# Ranking nanobody variants against a bacterial endonuclease

The target was a bacterial endonuclease, or possibly one domain of it. The binding site centred on a largely hydrophobic beta strand, flanked by helices and bordered by charged side chains.

Target sequence: MHTVYVLRSLKVKKSYVGMSIDLERRLKEHNSGKNLYTSRYLPWEIIYVEQYESKEEAVKREKFLKTSSGRRFLKKVFSKMSS

Starting nanobody: QVQLVESGGGLVQAGGSLRLSCAASGLTRRLPAMAWFRRAPGKEREFVAAIALFNDRPYYADSVKGRFTISRDHAKNTVSLQMNSLRPEDTAVYYCAAALVFFLWALPEPEGYNYWGQGTRVTVSA

This is the structural model for those sequences.
């Protein structure tokens, strides 16, 4: 199972798109400062998850969510949930 | 096609307990979230609890916190709702729901779920 996920910083208004087969271990790695980008804005929480059987589909989705169009999609989705 | 079947409903006296189960079948893929909603007579569907299936983290409506526990049985591919200290106000038809996408803030919204069971009735007598 390949997981495409979005993290939100609890500290600043930043998000991070990633992919993993072990989301909890990957989240611990981010929060321990092992990734250059995400270490700047610790700590992180999971706010969005899609799951794929195919690695190829997950990679394609992750790449999309990292584009300008993907970021606009995520903004639209998260704005519908405005607190 | 995904089918959700609830069980475990019934009649119980106030202060009692019930355990609801939701069996999922027809899965061609794993789902990231499942939830329980309820509908009392004359009211709209109300969020009860949800569980993120990728990490088993539970989420609860304030009205049930401390009394209800959502959990998953990996071996049986079921999600359960343990309901303790039941009150007459908990009387409702309880529905299992499942989502193709996990959105943290959409968990309490019925529109966030793609599949629904037919419901199991819970009656709590005074």
């Amino acid at each position: 199972m390949h997981t495409v996920y979005v993290l939100r910083s609890l500290k600043v208004k930043k998000s991070y798109v990633g992919m993993s087969i072990d989301l909890e271990r990957r989240l611990k790695e981010h929060n321990s400062g092992k990734n250059l980008y995400t270490s700047r804005y610790l700590p992180w929480e999971i706010i969005y998850v899609e799951q794929y059987e195919s690695k190829e589909e997950a990679v394609k989705r992750e790449k999309f969510l990292k584009t300008s169009s993907g970021r606009r999609f995520l903004k639209k989705v998260f704005s519908k949930m405005s607190s | 096609q995904v089918q959700l079947v609830e069980s475990g409903g019934g009649l119980v006296q106030a202060g009692g307990s019930l355990r609801l189960s939701c069996a999922a079948s027809g899965l061609t893929r794993r789902l990231p979230a499942m939830a329980w909603f309820r509908r009392a007579p004359g009211k709209e569907r109300e969020f009860v609890a949800a569980i993120a299936l990728f990490n088993d983290r539970p989420y609860y409506a304030d009205s049930v916190k401390g009394r209800f526990t959502i959990s998953r049985d990996h071996a049986k591919n079921t999600v359960s709702l343990q309901m303790n200290s039941l009150r007459p106000e908990d009387t409702a038809v309880y529905y299992c729901a499942a989502a193709l996408v996990f959105f943290l803030w959409a968990l309490p919204e019925p529109e966030g779920y793609n599949y629904w069971g037919q419901g199991t009735r819970v009656t709590v007598s005074a």

All structures and outcomes here came from computer predictions, with none measured in an experiment. Residues are numbered sequentially along each chain, rather than by an antibody scheme.

At the start, the nanobody's third binding loop, CDR3, lay along the target strand from Ile47 to Glu50 and reached toward helix residues Val77 and Phe78. CDR2 sat by the target's Leu23 and Glu24, and CDR1 by its Met1, Gln51 and Glu53. Every swap below was made in the nanobody, and each variant was built on and compared with the baseline, the best design up to that point.

## 1. Positions 54, 102 and 103

Swapping in p.Phe54Leu, p.Phe102Ser and p.Phe103Leu left the nanobody a weaker predicted binder. Phe54 had rested against the target's Leu23, Ile46 and Val49, Phe102 along the central strand, and Phe103 against Tyr48, Val77 and Met81. The variant could not be placed reliably, but removing these rings plausibly cost hydrophobic contact.

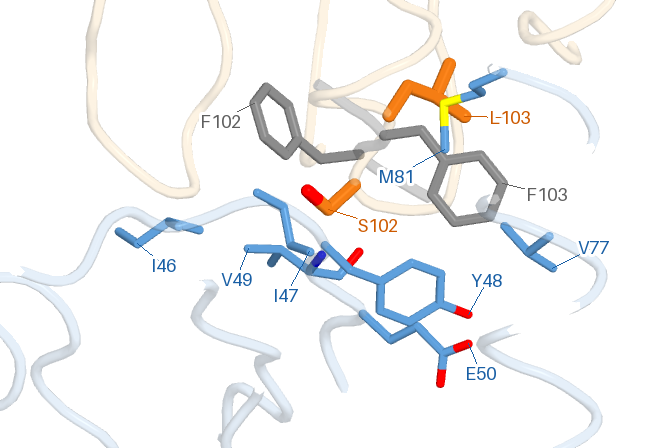
The p.Phe103Leu and p.Phe102Ser swaps laid onto the earlier pose, with old side chains gray, new ones orange, and target residues including Tyr48 and Val49 blue. The close-ups each come from a single predicted structure, whose polar contacts are dashed; the description keeps to bonds found in a majority of the models.

## 2. Positions 101 and 105

The short version for p.Val101Leu with p.Trp105Leu: worse predicted binding. Val101 had touched the target's Tyr48 and Glu50, while Trp105 spanned its Arg8, Phe78 and Met81. No dependable pose emerged to show which leucine was responsible.

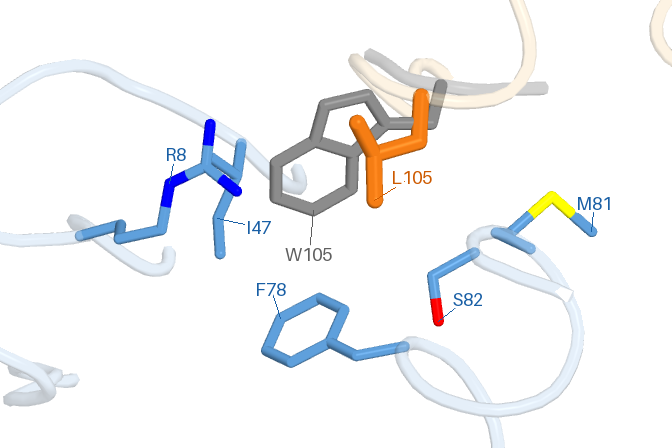
The p.Trp105Leu swap beside target Arg8, Phe78 and Met81.

## 3. Positions 29, 54 and 103

The p.Arg29Tyr, p.Phe54Tyr and p.Phe103Pro variant was predicted to engage the target less strongly than the baseline. Arg29 had met target Glu53, and both phenylalanines had covered hydrophobic surface. The new contacts were uncertain, though proline, which restricts the backbone, may have distorted CDR3.

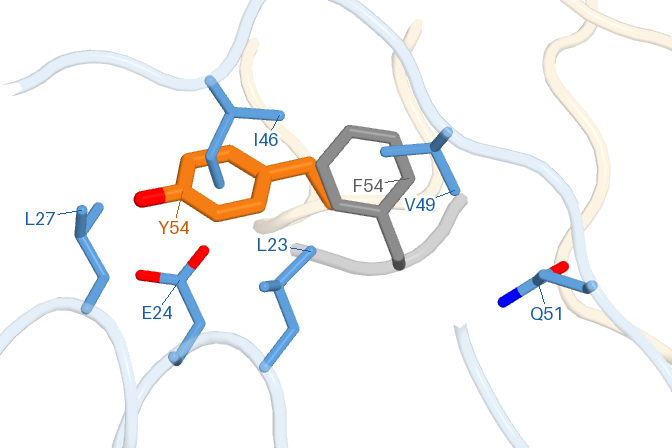
The p.Phe54Tyr swap laid onto the earlier pose, near target Leu23, Ile46 and Val49.

## 4. Positions 32 and 105

The pair p.Pro32Leu and p.Trp105Tyr versus the baseline: stronger, by prediction. Pro32 had reached only target Gln51, whereas Leu32 also covered Val49 and Glu50. Tyr105 gave up tryptophan's contacts with target Phe78 and Met81, but leaned on Ile47 and hydrogen-bonded to Arg8. Nanobody Phe102 lost touch with target Tyr48.

Wider coverage of the strand, the new hydrogen bond or both could explain the gain. This variant became the baseline.

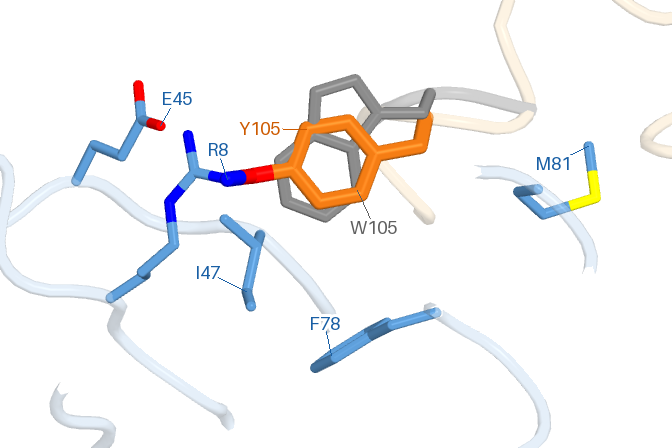
The p.Trp105Tyr swap among target Arg8, Ile47, Phe78 and Met81.

## 5. Positions 54 and 105

Introducing p.Phe54Tyr and p.Tyr105Leu weakened predicted binding. Tyr54 kept the same target neighbours, although its hydroxyl may have suited that greasy patch poorly. Leu105 traded target Arg8 and Ile47 for Met81, losing the hydrogen bond, and nanobody Phe103 parted from target Phe78. The cost could not be assigned to either swap alone.

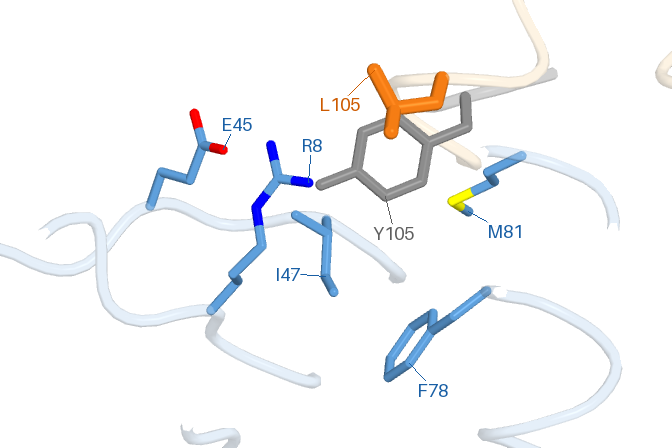
The p.Tyr105Leu swap with target Arg8, Ile47 and Met81.

## 6. Positions 55 and 104

In brief, p.Asn55Pro with p.Leu104Asp meant far worse predicted binding. Asn55 had only grazed target Glu24, but Leu104 had both lain against target Ile47 and hydrogen-bonded to it, backbone to backbone. Putting a charge against that hydrophobic residue was probably costly, though there was no trustworthy pose to confirm it.

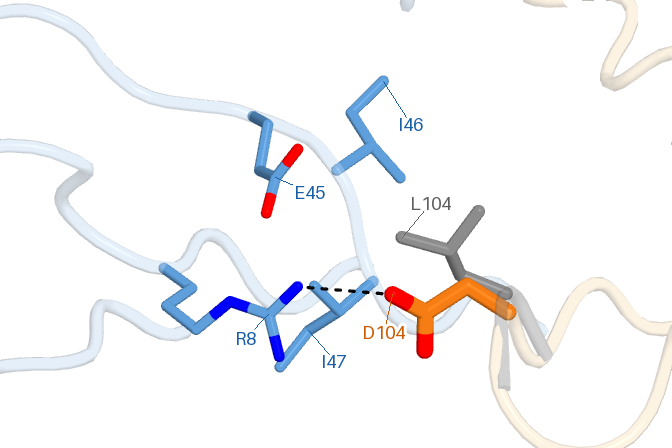
The p.Leu104Asp swap near target Glu45, Ile46 and Ile47.

## 7. Positions 29, 30 and 105

The p.Arg29Lys, p.Arg30Glu and p.Tyr105Ile variant was modelled as binding less strongly than the baseline. Both arginines had touched target Gln51, Arg29 only faintly. Lys29 found no steady partner, while Glu30 hydrogen-bonded to Gln51 through its backbone. Ile105 left target Arg8 and Ile47 for Phe78 and Met81, possibly a poor exchange.

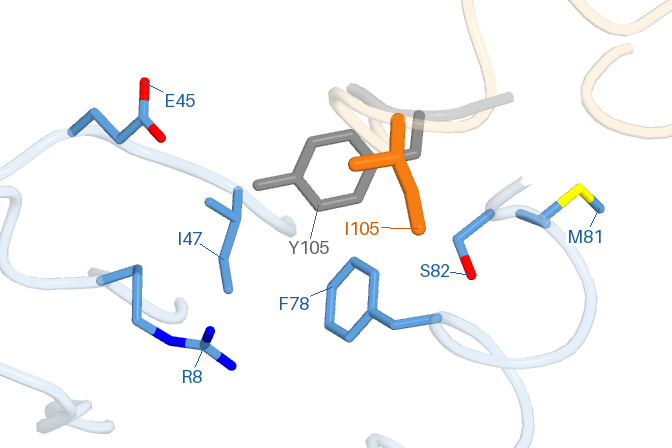
The p.Tyr105Ile swap with target Arg8, Ile47, Phe78 and Met81.

## 8. Positions 54, 101 and 104

The set p.Phe54Met, p.Val101Tyr and p.Leu104Trp versus the baseline: far weaker predicted binding. Val101 and Leu104 had sat directly on the target strand, where large rings may not have fitted. Methionine also replaced the flat ring beside target Leu23. The resulting arrangement was too uncertain to interpret.

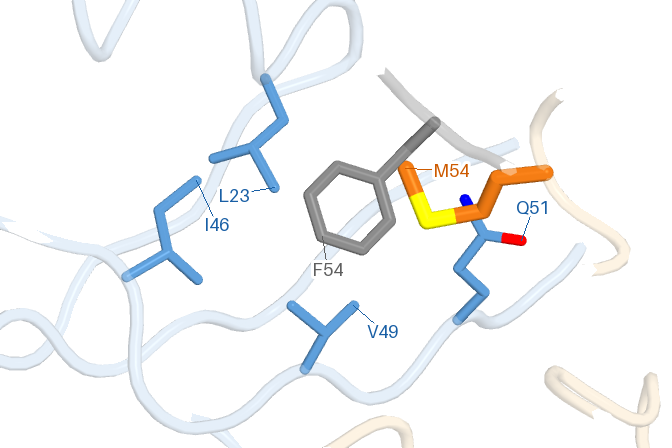
The p.Phe54Met swap beside target Leu23, Ile46 and Val49.

## 9. Position 102

Swapping in p.Phe102Met alone made the nanobody a far weaker predicted binder. Phe102 had covered target Ile46, Ile47 and Val49, with a hydrogen bond joining its backbone to that of Val49. Methionine is also hydrophobic, yet it gave no reliable pose, suggesting that the ring's shape and rigidity mattered.

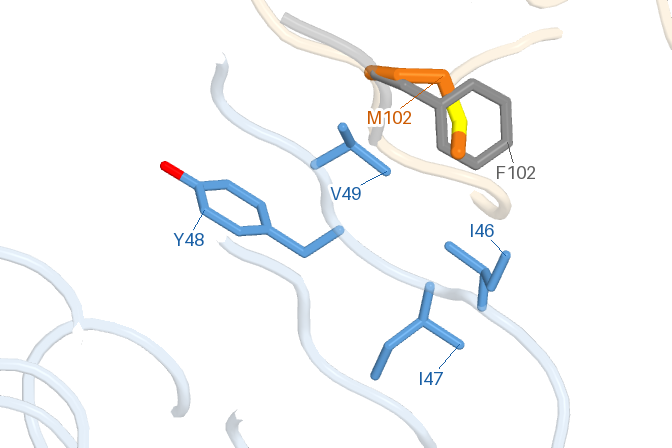
The p.Phe102Met swap along target Ile46 to Val49.

## 10. Positions 30, 101 and 105

The short version for p.Arg30Gly, p.Val101Glu and p.Tyr105Phe: worse computed binding. Gly30 kept only a trace of the contact with target Gln51. Where valine had fitted against target Tyr48 and Glu50, Glu101 brought a negative charge near Glu50, probably causing repulsion. Phe105 still touched target Arg8 and Ile47 and added Met81, but lacked the hydroxyl to hydrogen-bond with Arg8.

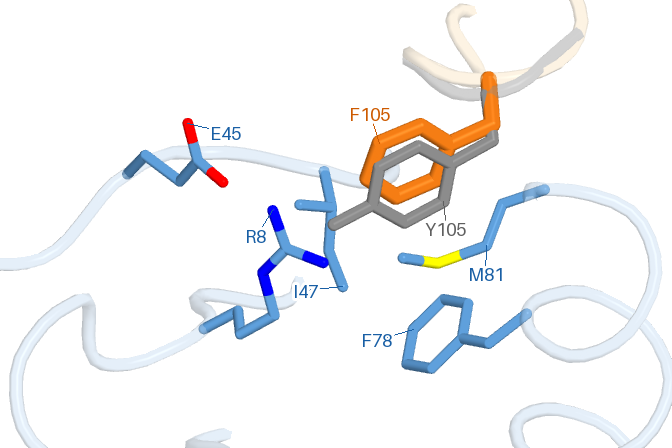
The p.Tyr105Phe swap near target Arg8, Ile47 and Met81.

## 11. Position 102

The p.Phe102Gln variant was predicted to engage the target far less strongly than the baseline, and its placement was unresolved. A polar amide was presumably a poor substitute for a ring lying over the target's Ile46, Ile47 and Val49.

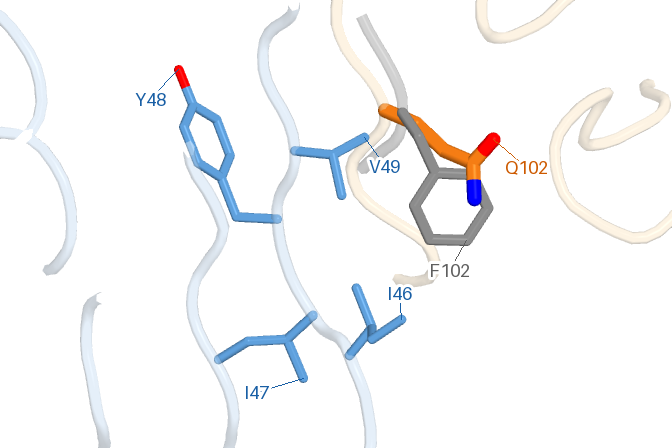
The p.Phe102Gln swap beside target Ile46, Ile47, Tyr48 and Val49.

## 12. Position 112

The single swap p.Gly112Gln versus the baseline: stronger predicted binding. Glycine had made no lasting contact, and glutamine merely brushed target Met81, so the contacts explained little. Replacing a flexible glycine may have steadied CDR3. Gln112 joined Leu32 and Tyr105 in the baseline.

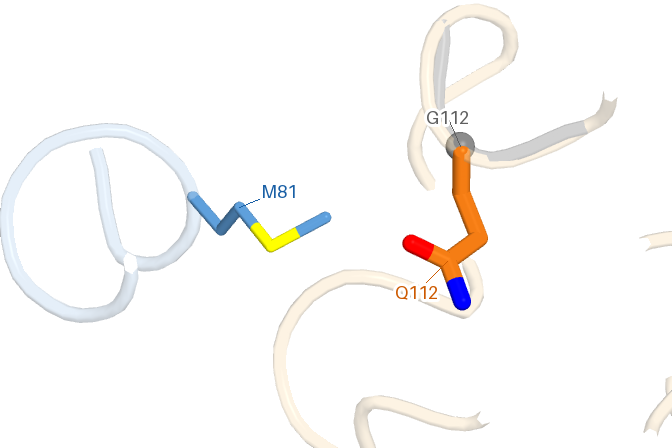
The p.Gly112Gln swap with target Met81.

## 13. Positions 101 and 103

Introducing p.Val101Ser and p.Phe103Pro left a far weaker predicted binder. Ser101 only skimmed the strand where valine had rested, and Pro103 kept target Tyr48 but lost Phe78 and Met81. Between them, nanobody Phe102 came away from target Ile46 and Ile47, suggesting that the centre of the interface had loosened. New contacts from CDR1 to target Gln51 and from Tyr105 to target Phe78 did not compensate.

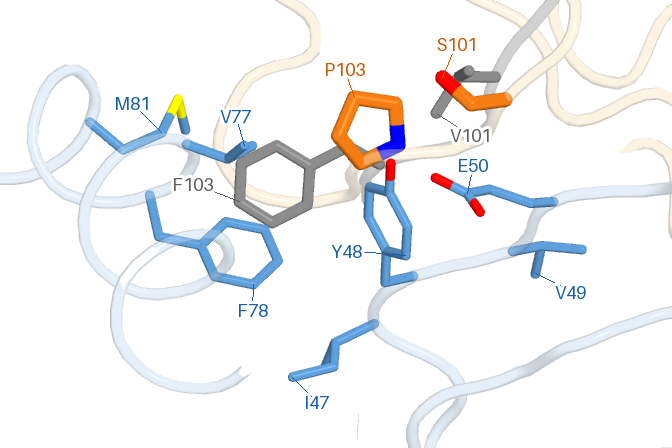
The p.Phe103Pro and p.Val101Ser swaps near target Tyr48, Glu50, Phe78 and Met81.

## 14. Positions 101, 102 and 105

In brief, p.Val101Ala, p.Phe102Leu and p.Tyr105Phe gave far worse predicted binding, with no convincing pose. The swaps shrank the side chains lying on the strand and removed the hydroxyl of Tyr105, which in this baseline hydrogen-bonded to target Glu45. Given variants 9 and 11, losing Phe102 may have been enough.

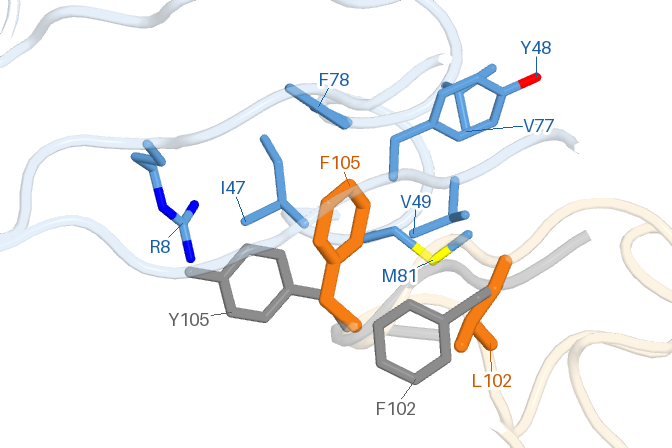
The p.Tyr105Phe and p.Phe102Leu swaps with target Arg8, Ile47 and Val49.

## 15. Position 29

The p.Arg29Asn variant was predicted to engage the target about as strongly as the baseline. Asn29 kept the backbone hydrogen bond to target Gln51 but lost the salt bridge to Glu53, while nanobody Tyr105 gained a hydrogen bond and packing with target Arg8. Either the salt bridge added little or the changes cancelled out. The baseline kept Arg29.

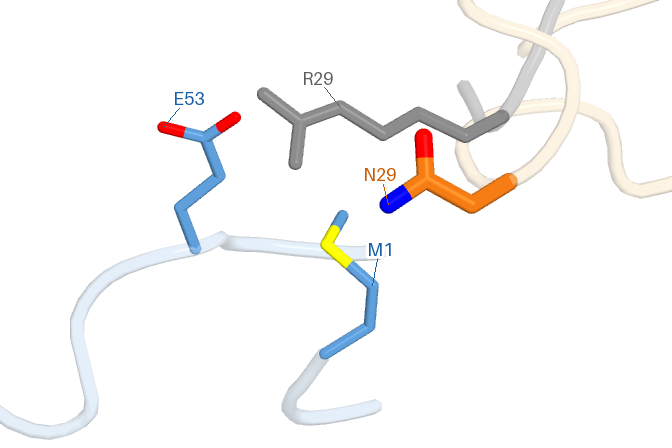
The p.Arg29Asn swap near target Met1 and Glu53.

## 16. Positions 32, 55 and 104

The set p.Leu32Lys, p.Asn55Pro and p.Leu104Ile versus the baseline: far weaker, by prediction. Leu32 had covered target Val49 to Gln51, Asn55 had touched Glu24, and Leu104 had paired with Ile47. Added charge, a stiffened CDR2 or branching close to the paired backbone could each have hurt, but no firm pose distinguished them.

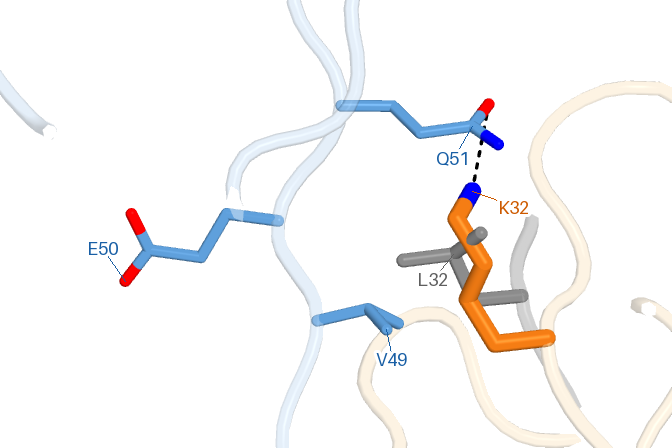
The p.Leu32Lys swap beside target Val49, Glu50 and Gln51.

## 17. Positions 103, 105 and 112

Swapping in p.Phe103Asn, p.Tyr105Leu and p.Gln112Arg made the nanobody a stronger predicted binder. Asn103 stayed on target Tyr48 but let go of Phe78 and Met81. Leu105 lost the hydrogen bond to target Glu45, kept Ile47 and picked up Phe78. Arg112 had no stable contact, where glutamine had grazed Met81.

Leu105 had appeared in losing variants 2 and 5, both with Phe103, so the smaller asparagine may have given it room to settle. All three swaps entered the baseline, their individual effects unknown.

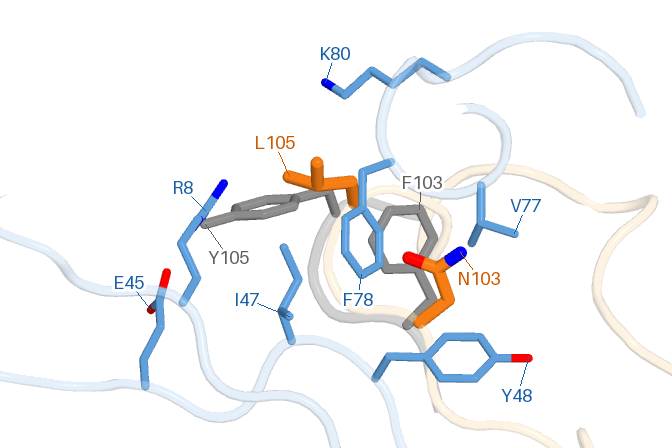
The p.Tyr105Leu and p.Phe103Asn swaps among target Ile47, Tyr48 and Phe78.

## 18. Positions 32 and 103

The short version for p.Leu32Ile with p.Asn103Phe: far worse predicted binding. Ile32 lost target Glu50, and nanobody Arg29 lost its backbone hydrogen bond to Gln51. The restored Phe103 added target Val77, but Leu105 shifted off Ile47 and toward Met81. This fitted the idea that Phe103 and Leu105 competed for space, although the CDR1 swap could also have been responsible.

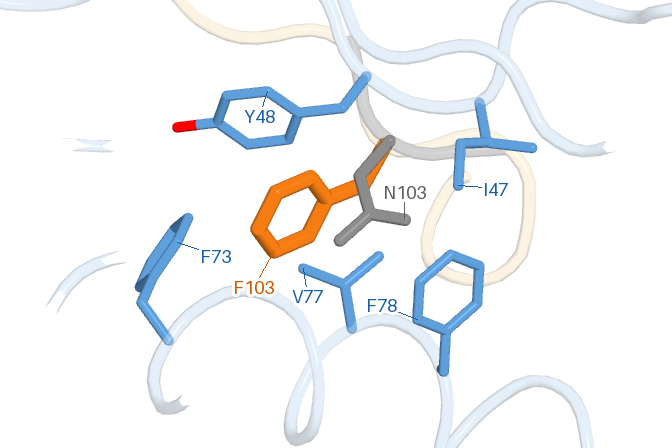
The p.Asn103Phe swap near target Tyr48, Val77 and Phe78.

## What this target wants from a binder

Variant 17 was the best overall, with far better predicted binding than the start and a confidently modelled interface. It differed from the starting nanobody by p.Pro32Leu, p.Phe103Asn, p.Trp105Leu and p.Gly112Arg.

Final nanobody: QVQLVESGGGLVQAGGSLRLSCAASGLTRRLLAMAWFRRAPGKEREFVAAIALFNDRPYYADSVKGRFTISRDHAKNTVSLQMNSLRPEDTAVYYCAAALVFNLLALPEPERYNYWGQGTRVTVSA

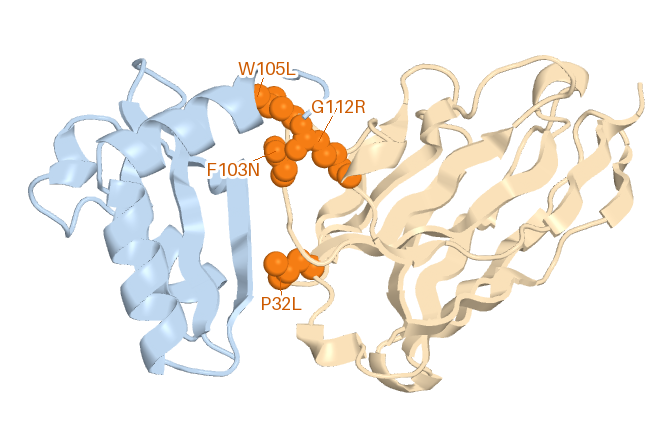
The whole final complex, with the target pale blue, the nanobody pale orange, and side chains that differ from the start as orange spheres.

Above all, the predictions favored a CDR3 paired with the target strand, through backbone hydrogen bonds from Phe102 to target Val49 and from Leu104 to target Ile47. The case for phenylalanine at 102 was the clearest, since it rested on single swaps. Compact, hydrophobic Val101, Leu104 and the plain ring of Phe54 also appeared preferred, though they were only ever replaced alongside other residues.

Around that core, the predictions favored leucine at 32, spanning target Val49 to Gln51, and a small Asn103 on target Tyr48 combined with Leu105 bridging Ile47 and Phe78. The best choice at 105 seemed to depend on its neighbours. At the rim, position 29 accepted arginine or asparagine, and glutamine outranked glycine at 112 despite minimal contact.

The predictions weighed most clearly against replacing Phe102. On the less direct evidence of combined swaps, they also disfavored proline at 55 or 103, acidic or bulky aromatic side chains at 101 or 104, anything smaller than valine at 101, and Phe103 together with Leu105.